Engineer: The target is a DUF4031 domain-containing protein from Alphaproteobacteria.

Target sequence: MALYVDDPRHPLGRMKMCHMTADSLEELHAAADRLGLRRDWYQGPPASRFNHYDISLSRRRRAVEELDAQEVNTRTIVTIARRMALREALKTPRGRY

Starting minibinder sequence: QSEEEYTEEEIYALEELYQYFTKAKYNKGKGSIYYIKGLKAKKKYKKKYPNVIKEFNEYYKKYLQ

Predicted structure:
Amino acid sequence: MALYVDDPRHPLGRMKMCHMTADSLEELHAAADRLGLRRDWYQGPPASRFNHYDISLSRRRRAVEELDAQEVNTRTIVTIARRMALREALKTPRGRY
Amino acid sequence: QSEEEYTEEEIYALEELYQYFTKAKYNKGKGSIYYIKGLKAKKKYKKKYPNVIKEFNEYYKKYLQ
């Protein structure tokens, strides 16, 4: 299982948010469940160009410490998430919808 | 500014507000089911975490309105 988080950069008052993605959608949702995130917080196509969750710094620490998440930059997160989104689209008969 | 000043429950509350209202903004705004869920979350936390609601409302005015 490979799980990825980037650097916290999006300010929310005194809290910062970062992105979390994984190698597969199943792994991403499983990690989100273990971290206590709600499934309807998931962001993906078409509203988002890449599959991810936004997570707080507190949940980021748990992802790294408890789930062995790899710390990567945002460019890498986007690349990984877009690759996963393509693979998930190819599992359906029409792929791109 | 630091998350050390928030309890875990307050962090979750602020995060839930962020998630629903951000998703609403990018999915039809106030016509979104996520906006309704955001309003429900505000109601849920208003009495117990008024500081979180105050801080989130300031964020909302600046970035999500």

Analyst: Every structure and outcome here is predicted, and none rests on a binding measurement.

Engineer: What does E15K, in the binder's first helix, do?

Analyst: Predicted binding is weaker than for the starting design, which remains the reference. Binder E15 forms a salt bridge with target R59, hydrogen-bonds to the S56 backbone and rests against W41. Lysine reverses the charge and would probably repel R59, but the variant cannot be placed reliably, so its contacts are unknown.

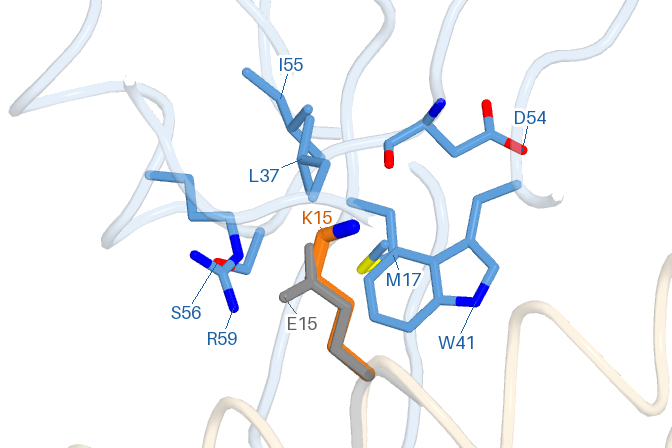
E15K laid onto the earlier pose near target W41, S56 and R59, with the old side chain gray, the new one orange and target residues blue. The close-ups each come from a single predicted structure, whose polar contacts are dashed; the text counts only contacts that most of the models share.

Engineer: And Q19N, one turn along that helix?

Analyst: It is far more likely to bind, by the model, and becomes the reference. The shorter amide stays against target W41 but gives up a hydrogen bond to the D54 backbone. Elsewhere, binder E3 gains hydrogen bonds with target R14, S56 and S58, while binder I11, Y12 and E15 lose contacts. The smaller side chain may let the binder settle differently, favoring its N-terminal loop.

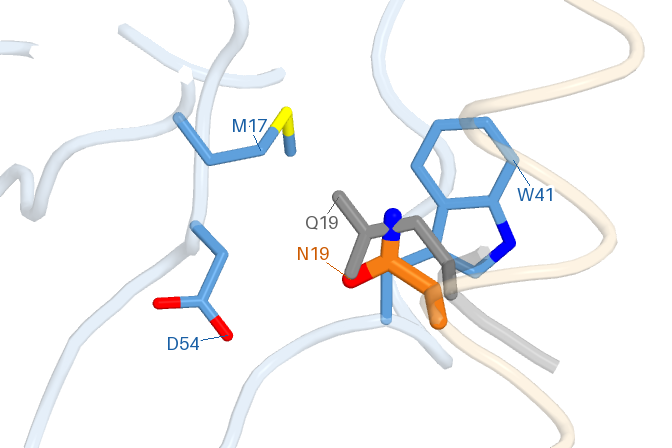
Q19N beside target M17, W41 and D54.

Engineer: With N19 in place, how does T22K in the first helix fare?

Analyst: Predicted binding is about the same, so threonine stays. Binder T22 only grazes target Q43, whereas lysine reaches D54 to form a salt bridge. Binder Y18 loses its hydrogen bond to that same aspartate, so one interaction may simply replace another.

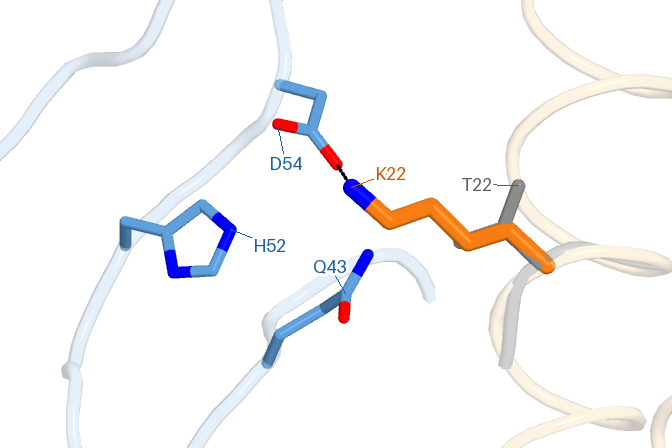
T22K with target Q43, H52 and D54.

Engineer: What about Y26W, farther along the helix?

Analyst: It underperforms the reference in silico. Binder Y26 brushes target A47, and the larger tryptophan only skims Q43 and A47. Meanwhile, hydrogen bonds from binder E3 to target S56 and S58, and from binder Y18 to target D54, disappear. The added bulk may shift the binder while offering little in return.

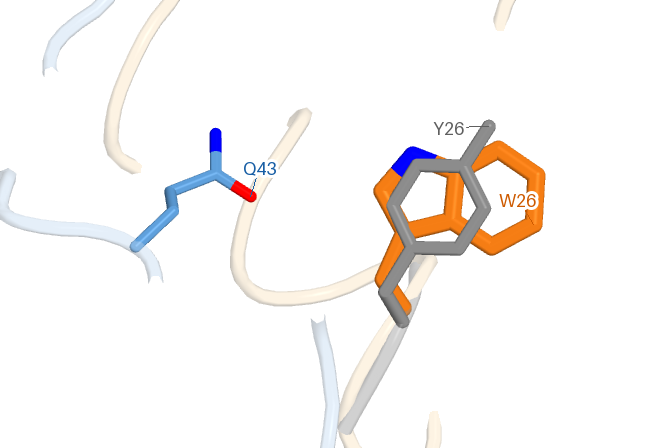
Y26W near target Q43.

Engineer: How does Y63L, in the third helix, compare?

Analyst: The change is computed to be unfavorable. Binder Y63 lies against target H10, while leucine finds no lasting contact. Binder Y59 also loses its hydrogen bond and packing with H10, which suggests that the two tyrosines hold this histidine together.

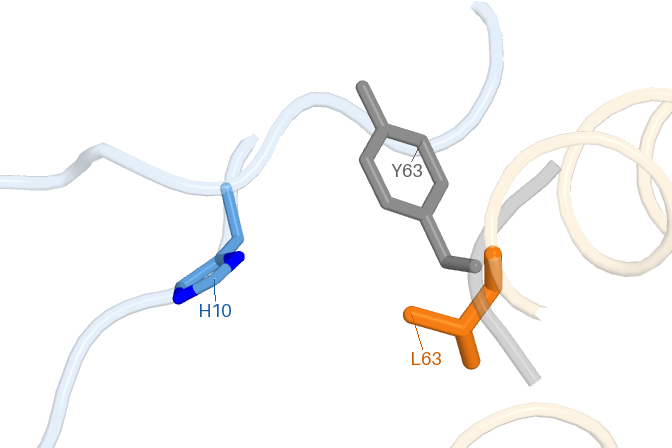
Y63L with target H10.

Engineer: What happens with E5F in the N-terminal loop?

Analyst: The variant is less likely to bind, by the model. Binder E5 makes a salt bridge with target R14; phenylalanine can lie against the arginine but cannot complement its charge. Binder E3 also loses its backbone hydrogen bond with R14, so the cost seems to spread along the loop.

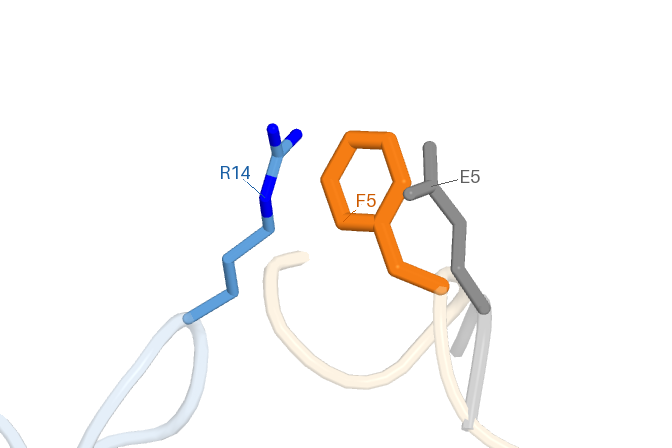
E5F beside target R14.

Engineer: And Y12E, in the first helix?

Analyst: Predicted binding is weaker, and tyrosine is kept. Binder Y12 rests on target W41, whereas glutamate makes only glancing contact with R59. Binder Y18 also loses its hydrogen bond to target D54. Aromatic packing is apparently surrendered without a salt bridge to pay for it.

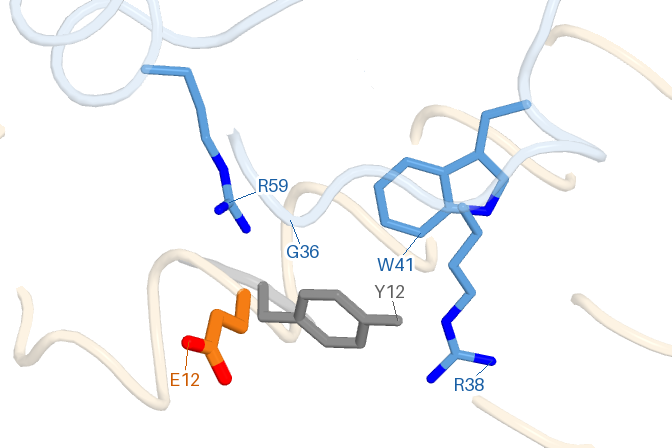
Y12E among target R38, W41 and R59.

Engineer: Back in the loop, what does E3I do?

Analyst: It underperforms in silico. Binder E3 pairs its backbone with that of target R14, nestles against M15 and L57, and hydrogen-bonds to S56, S58 and the backbone of L57 and S58. Isoleucine merely brushes R14 and L57. A carboxylate can accept bonds from hydroxyls and backbone amides, which a hydrocarbon cannot, and that probably explains the loss.

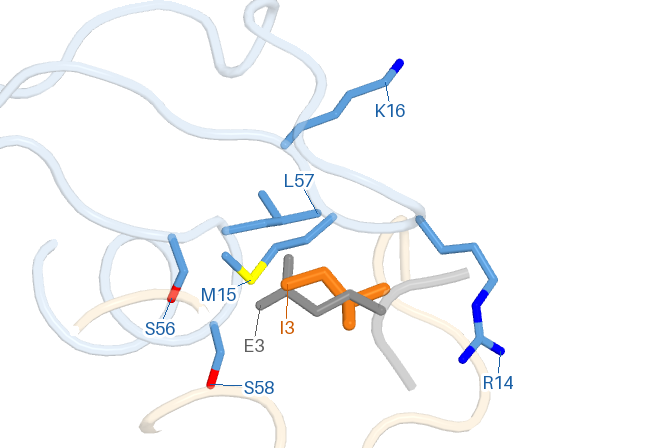
E3I with target R14, M15, S56, L57 and S58.

Engineer: What about E5D, in the same loop?

Analyst: It is computed to be neutral, and the reference keeps E5. Aspartate preserves the salt bridge with target R14 despite its shorter reach. Taken with E5F, this suggests that charge matters more here than length.

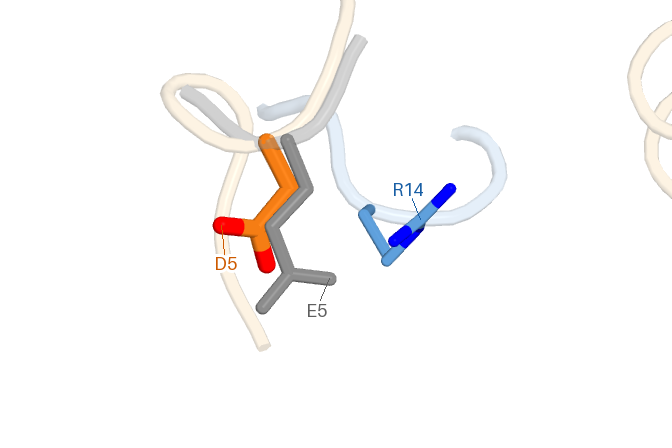
E5D beside target R14.

Engineer: And the loop change E3H?

Analyst: Predicted binding is far weaker. Histidine keeps only a faint contact with target R14, and the glutamate's hydrogen bonds around S56, L57 and S58 vanish, as does the bond from binder Y18 to target D54. Polarity alone seems insufficient; this site appears to suit the shape and charge of glutamate.

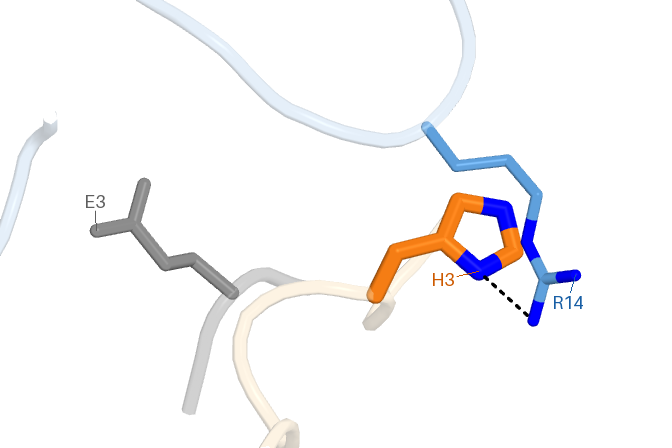
E3H near target R14, with the old binder laid onto the new pose.

Engineer: How does I11K, early in the first helix, fare?

Analyst: It outperforms in silico and joins N19 in the reference. Lysine lies against target M15 as isoleucine does, presumably through its aliphatic stem. No new contact appears, and binder E3 loses hydrogen bonds to target S56 and the L57 backbone, so the contacts do not explain the gain.

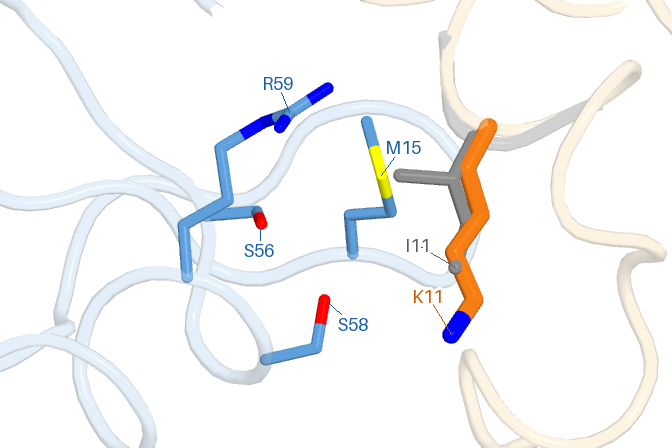
I11K with target M15, S56, S58 and R59.

Engineer: What does Y26L, in that helix, do on this background?

Analyst: The change is computed to be favorable and is carried forward. Tyrosine grazes target A47, and leucine lightly touches Q43, A47 and S48. Given the tryptophan result, a smaller side chain may fit this edge more easily, though such faint contacts leave the cause uncertain.

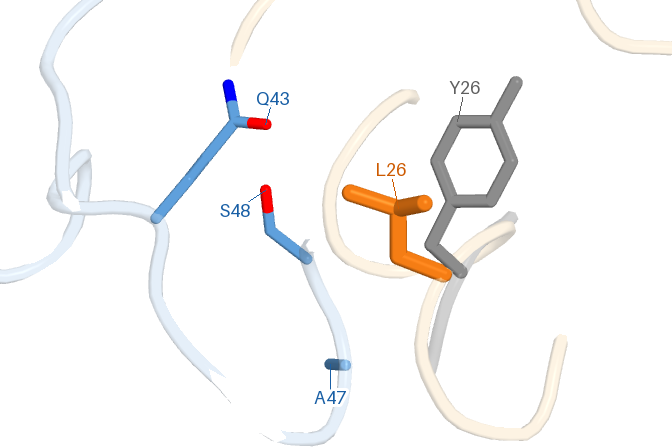
Y26L near target Q43, A47 and S48.

Engineer: The reference now has K11, N19 and L26. What does Y12E do here?

Analyst: Predicted binding is essentially unchanged, so Y12 stays. The tyrosine now lies against target R38 and W41, and glutamate trades that packing for a salt bridge with R59. Binder E16 also pairs with target R38, although binder K44 brings a like charge near it. The salt bridges may offset the lost ring, which would explain why the same change is costly only on the earlier background.

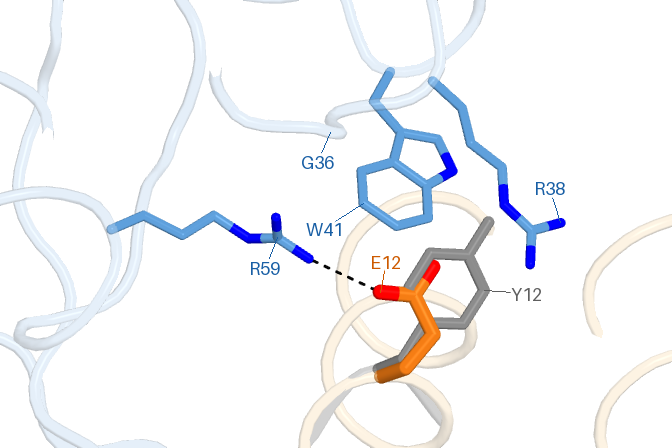
Y12E in the K11, N19 and L26 background, with target R38, W41 and R59.

Engineer: What about Y6R in the N-terminal loop?

Analyst: The variant is far less likely to bind, by the model. Binder Y6 packs against target R14 and M15 and hydrogen-bonds to the R14 backbone. Arginine instead places a positive charge beside R14. Binder E5 loses its salt bridge there, and binder E3 loses hydrogen bonds to target R14 and S58. Repulsion and lost packing plausibly unsettle the whole loop.

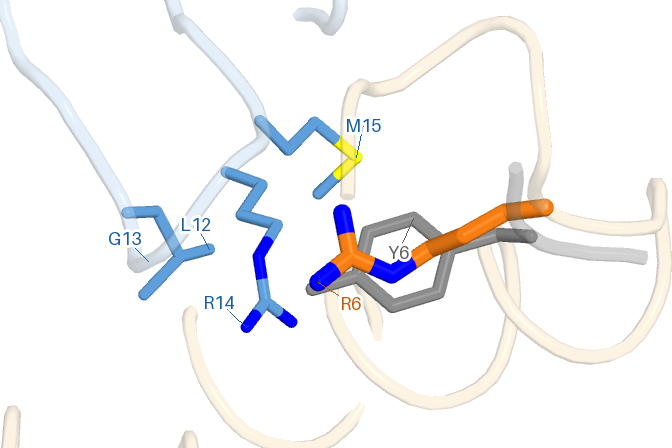
Y6R with target L12, G13, R14 and M15.

Engineer: And Y59F, in the third helix?

Analyst: It underperforms the reference in silico. Binder Y59 hydrogen-bonds to target H10 and sits against H10 and L12. Phenylalanine retains only the L12 contact. Since the two side chains differ by just a hydroxyl, that group probably secures the ring at the histidine.

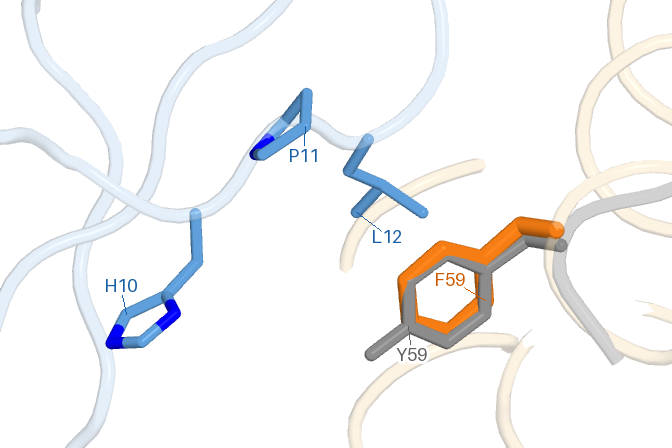
Y59F beside target H10, P11 and L12.

Engineer: How does T22L, in the first helix, compare?

Analyst: It performs about equally in silico and is not adopted. Threonine skims target Q43, and leucine does little more at Q43 and D54, while binder K23 loses its packing against target Q43. The extra hydrophobic surface seems to find nothing useful among these polar residues.

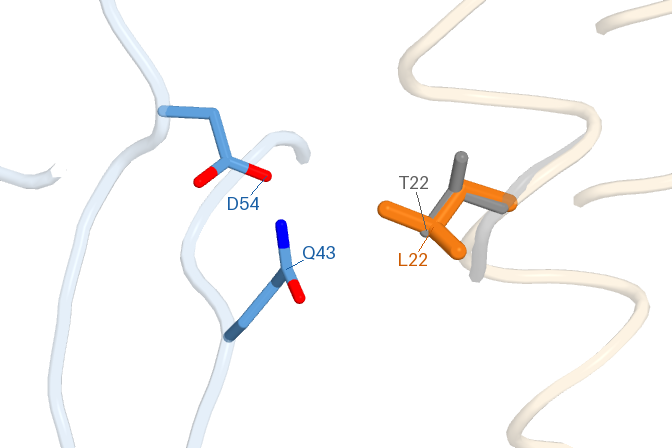
T22L near target Q43 and D54.

Engineer: What does N57D, in the third helix, do?

Analyst: Predicted binding stays about level, and the reference keeps N57. Neither asparagine nor aspartate makes sustained contact with the target, so the added charge presumably has no partner.

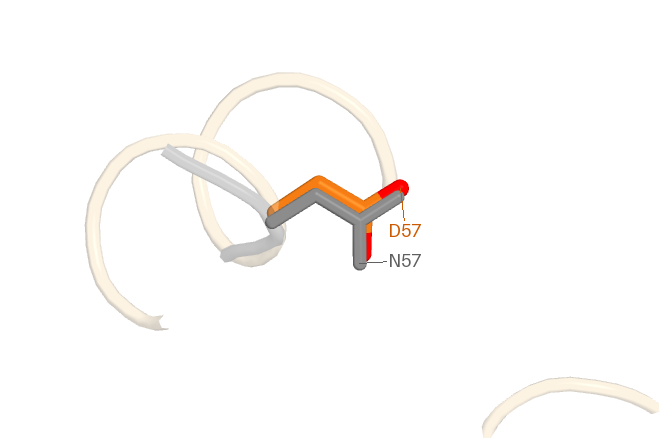
N57D, with no target residue close enough to be drawn.

Engineer: Which design comes out best overall?

Analyst: The one carrying I11K, Q19N and Y26L. Its predicted binding is far stronger than that of the start, and its interface is modelled with confidence.

Final sequence: QSEEEYTEEEKYALEELYNYFTKAKLNKGKGSIYYIKGLKAKKKYKKKYPNVIKEFNEYYKKYLQ

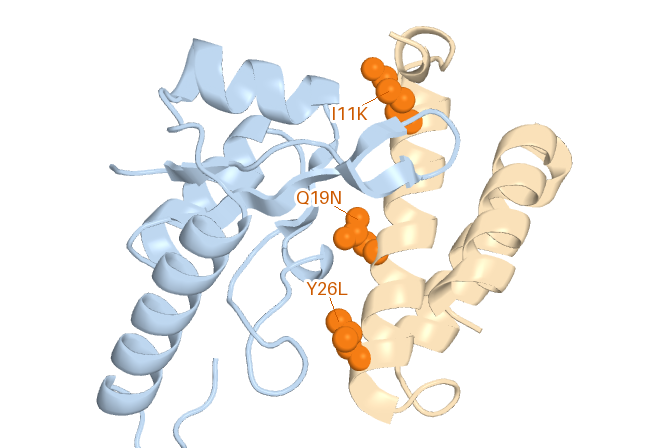
The final complex, with the target pale blue, the binder pale orange and side chains that differ from the start as orange spheres.

Engineer: What does this target want from a binder?

Analyst: The predictions favor an acidic loop around target R14, M15 and S58. On the binder, that means glutamate at position 3 for hydrogen bonding, either acid at 5 for the salt bridge, and tyrosine at 6 for packing and a backbone bond. In the third helix, they favor tyrosines at 59 and 63 against target H10.

In the first helix, they favor glutamate at 15 facing target R59, asparagine at 19 against target W41 and, for less clear reasons, lysine at 11 and leucine at 26. Tyrosine is the safer choice at 12, while 22 and 57 tolerate the changes tried. Binder L14 and Y18 also cover the hydrophobic patch of target L12, M15 and M17, and binder Y20, K23 and K37 engage target D40, though no variant tests those positions.

The predictions argue against positive charge at binder positions 6 and 15, which face target arginines, against replacing the loop's acids at 3 and 5 with nonacidic side chains, against tryptophan at 26, and against removing the hydroxyl at 59 or the ring at 63.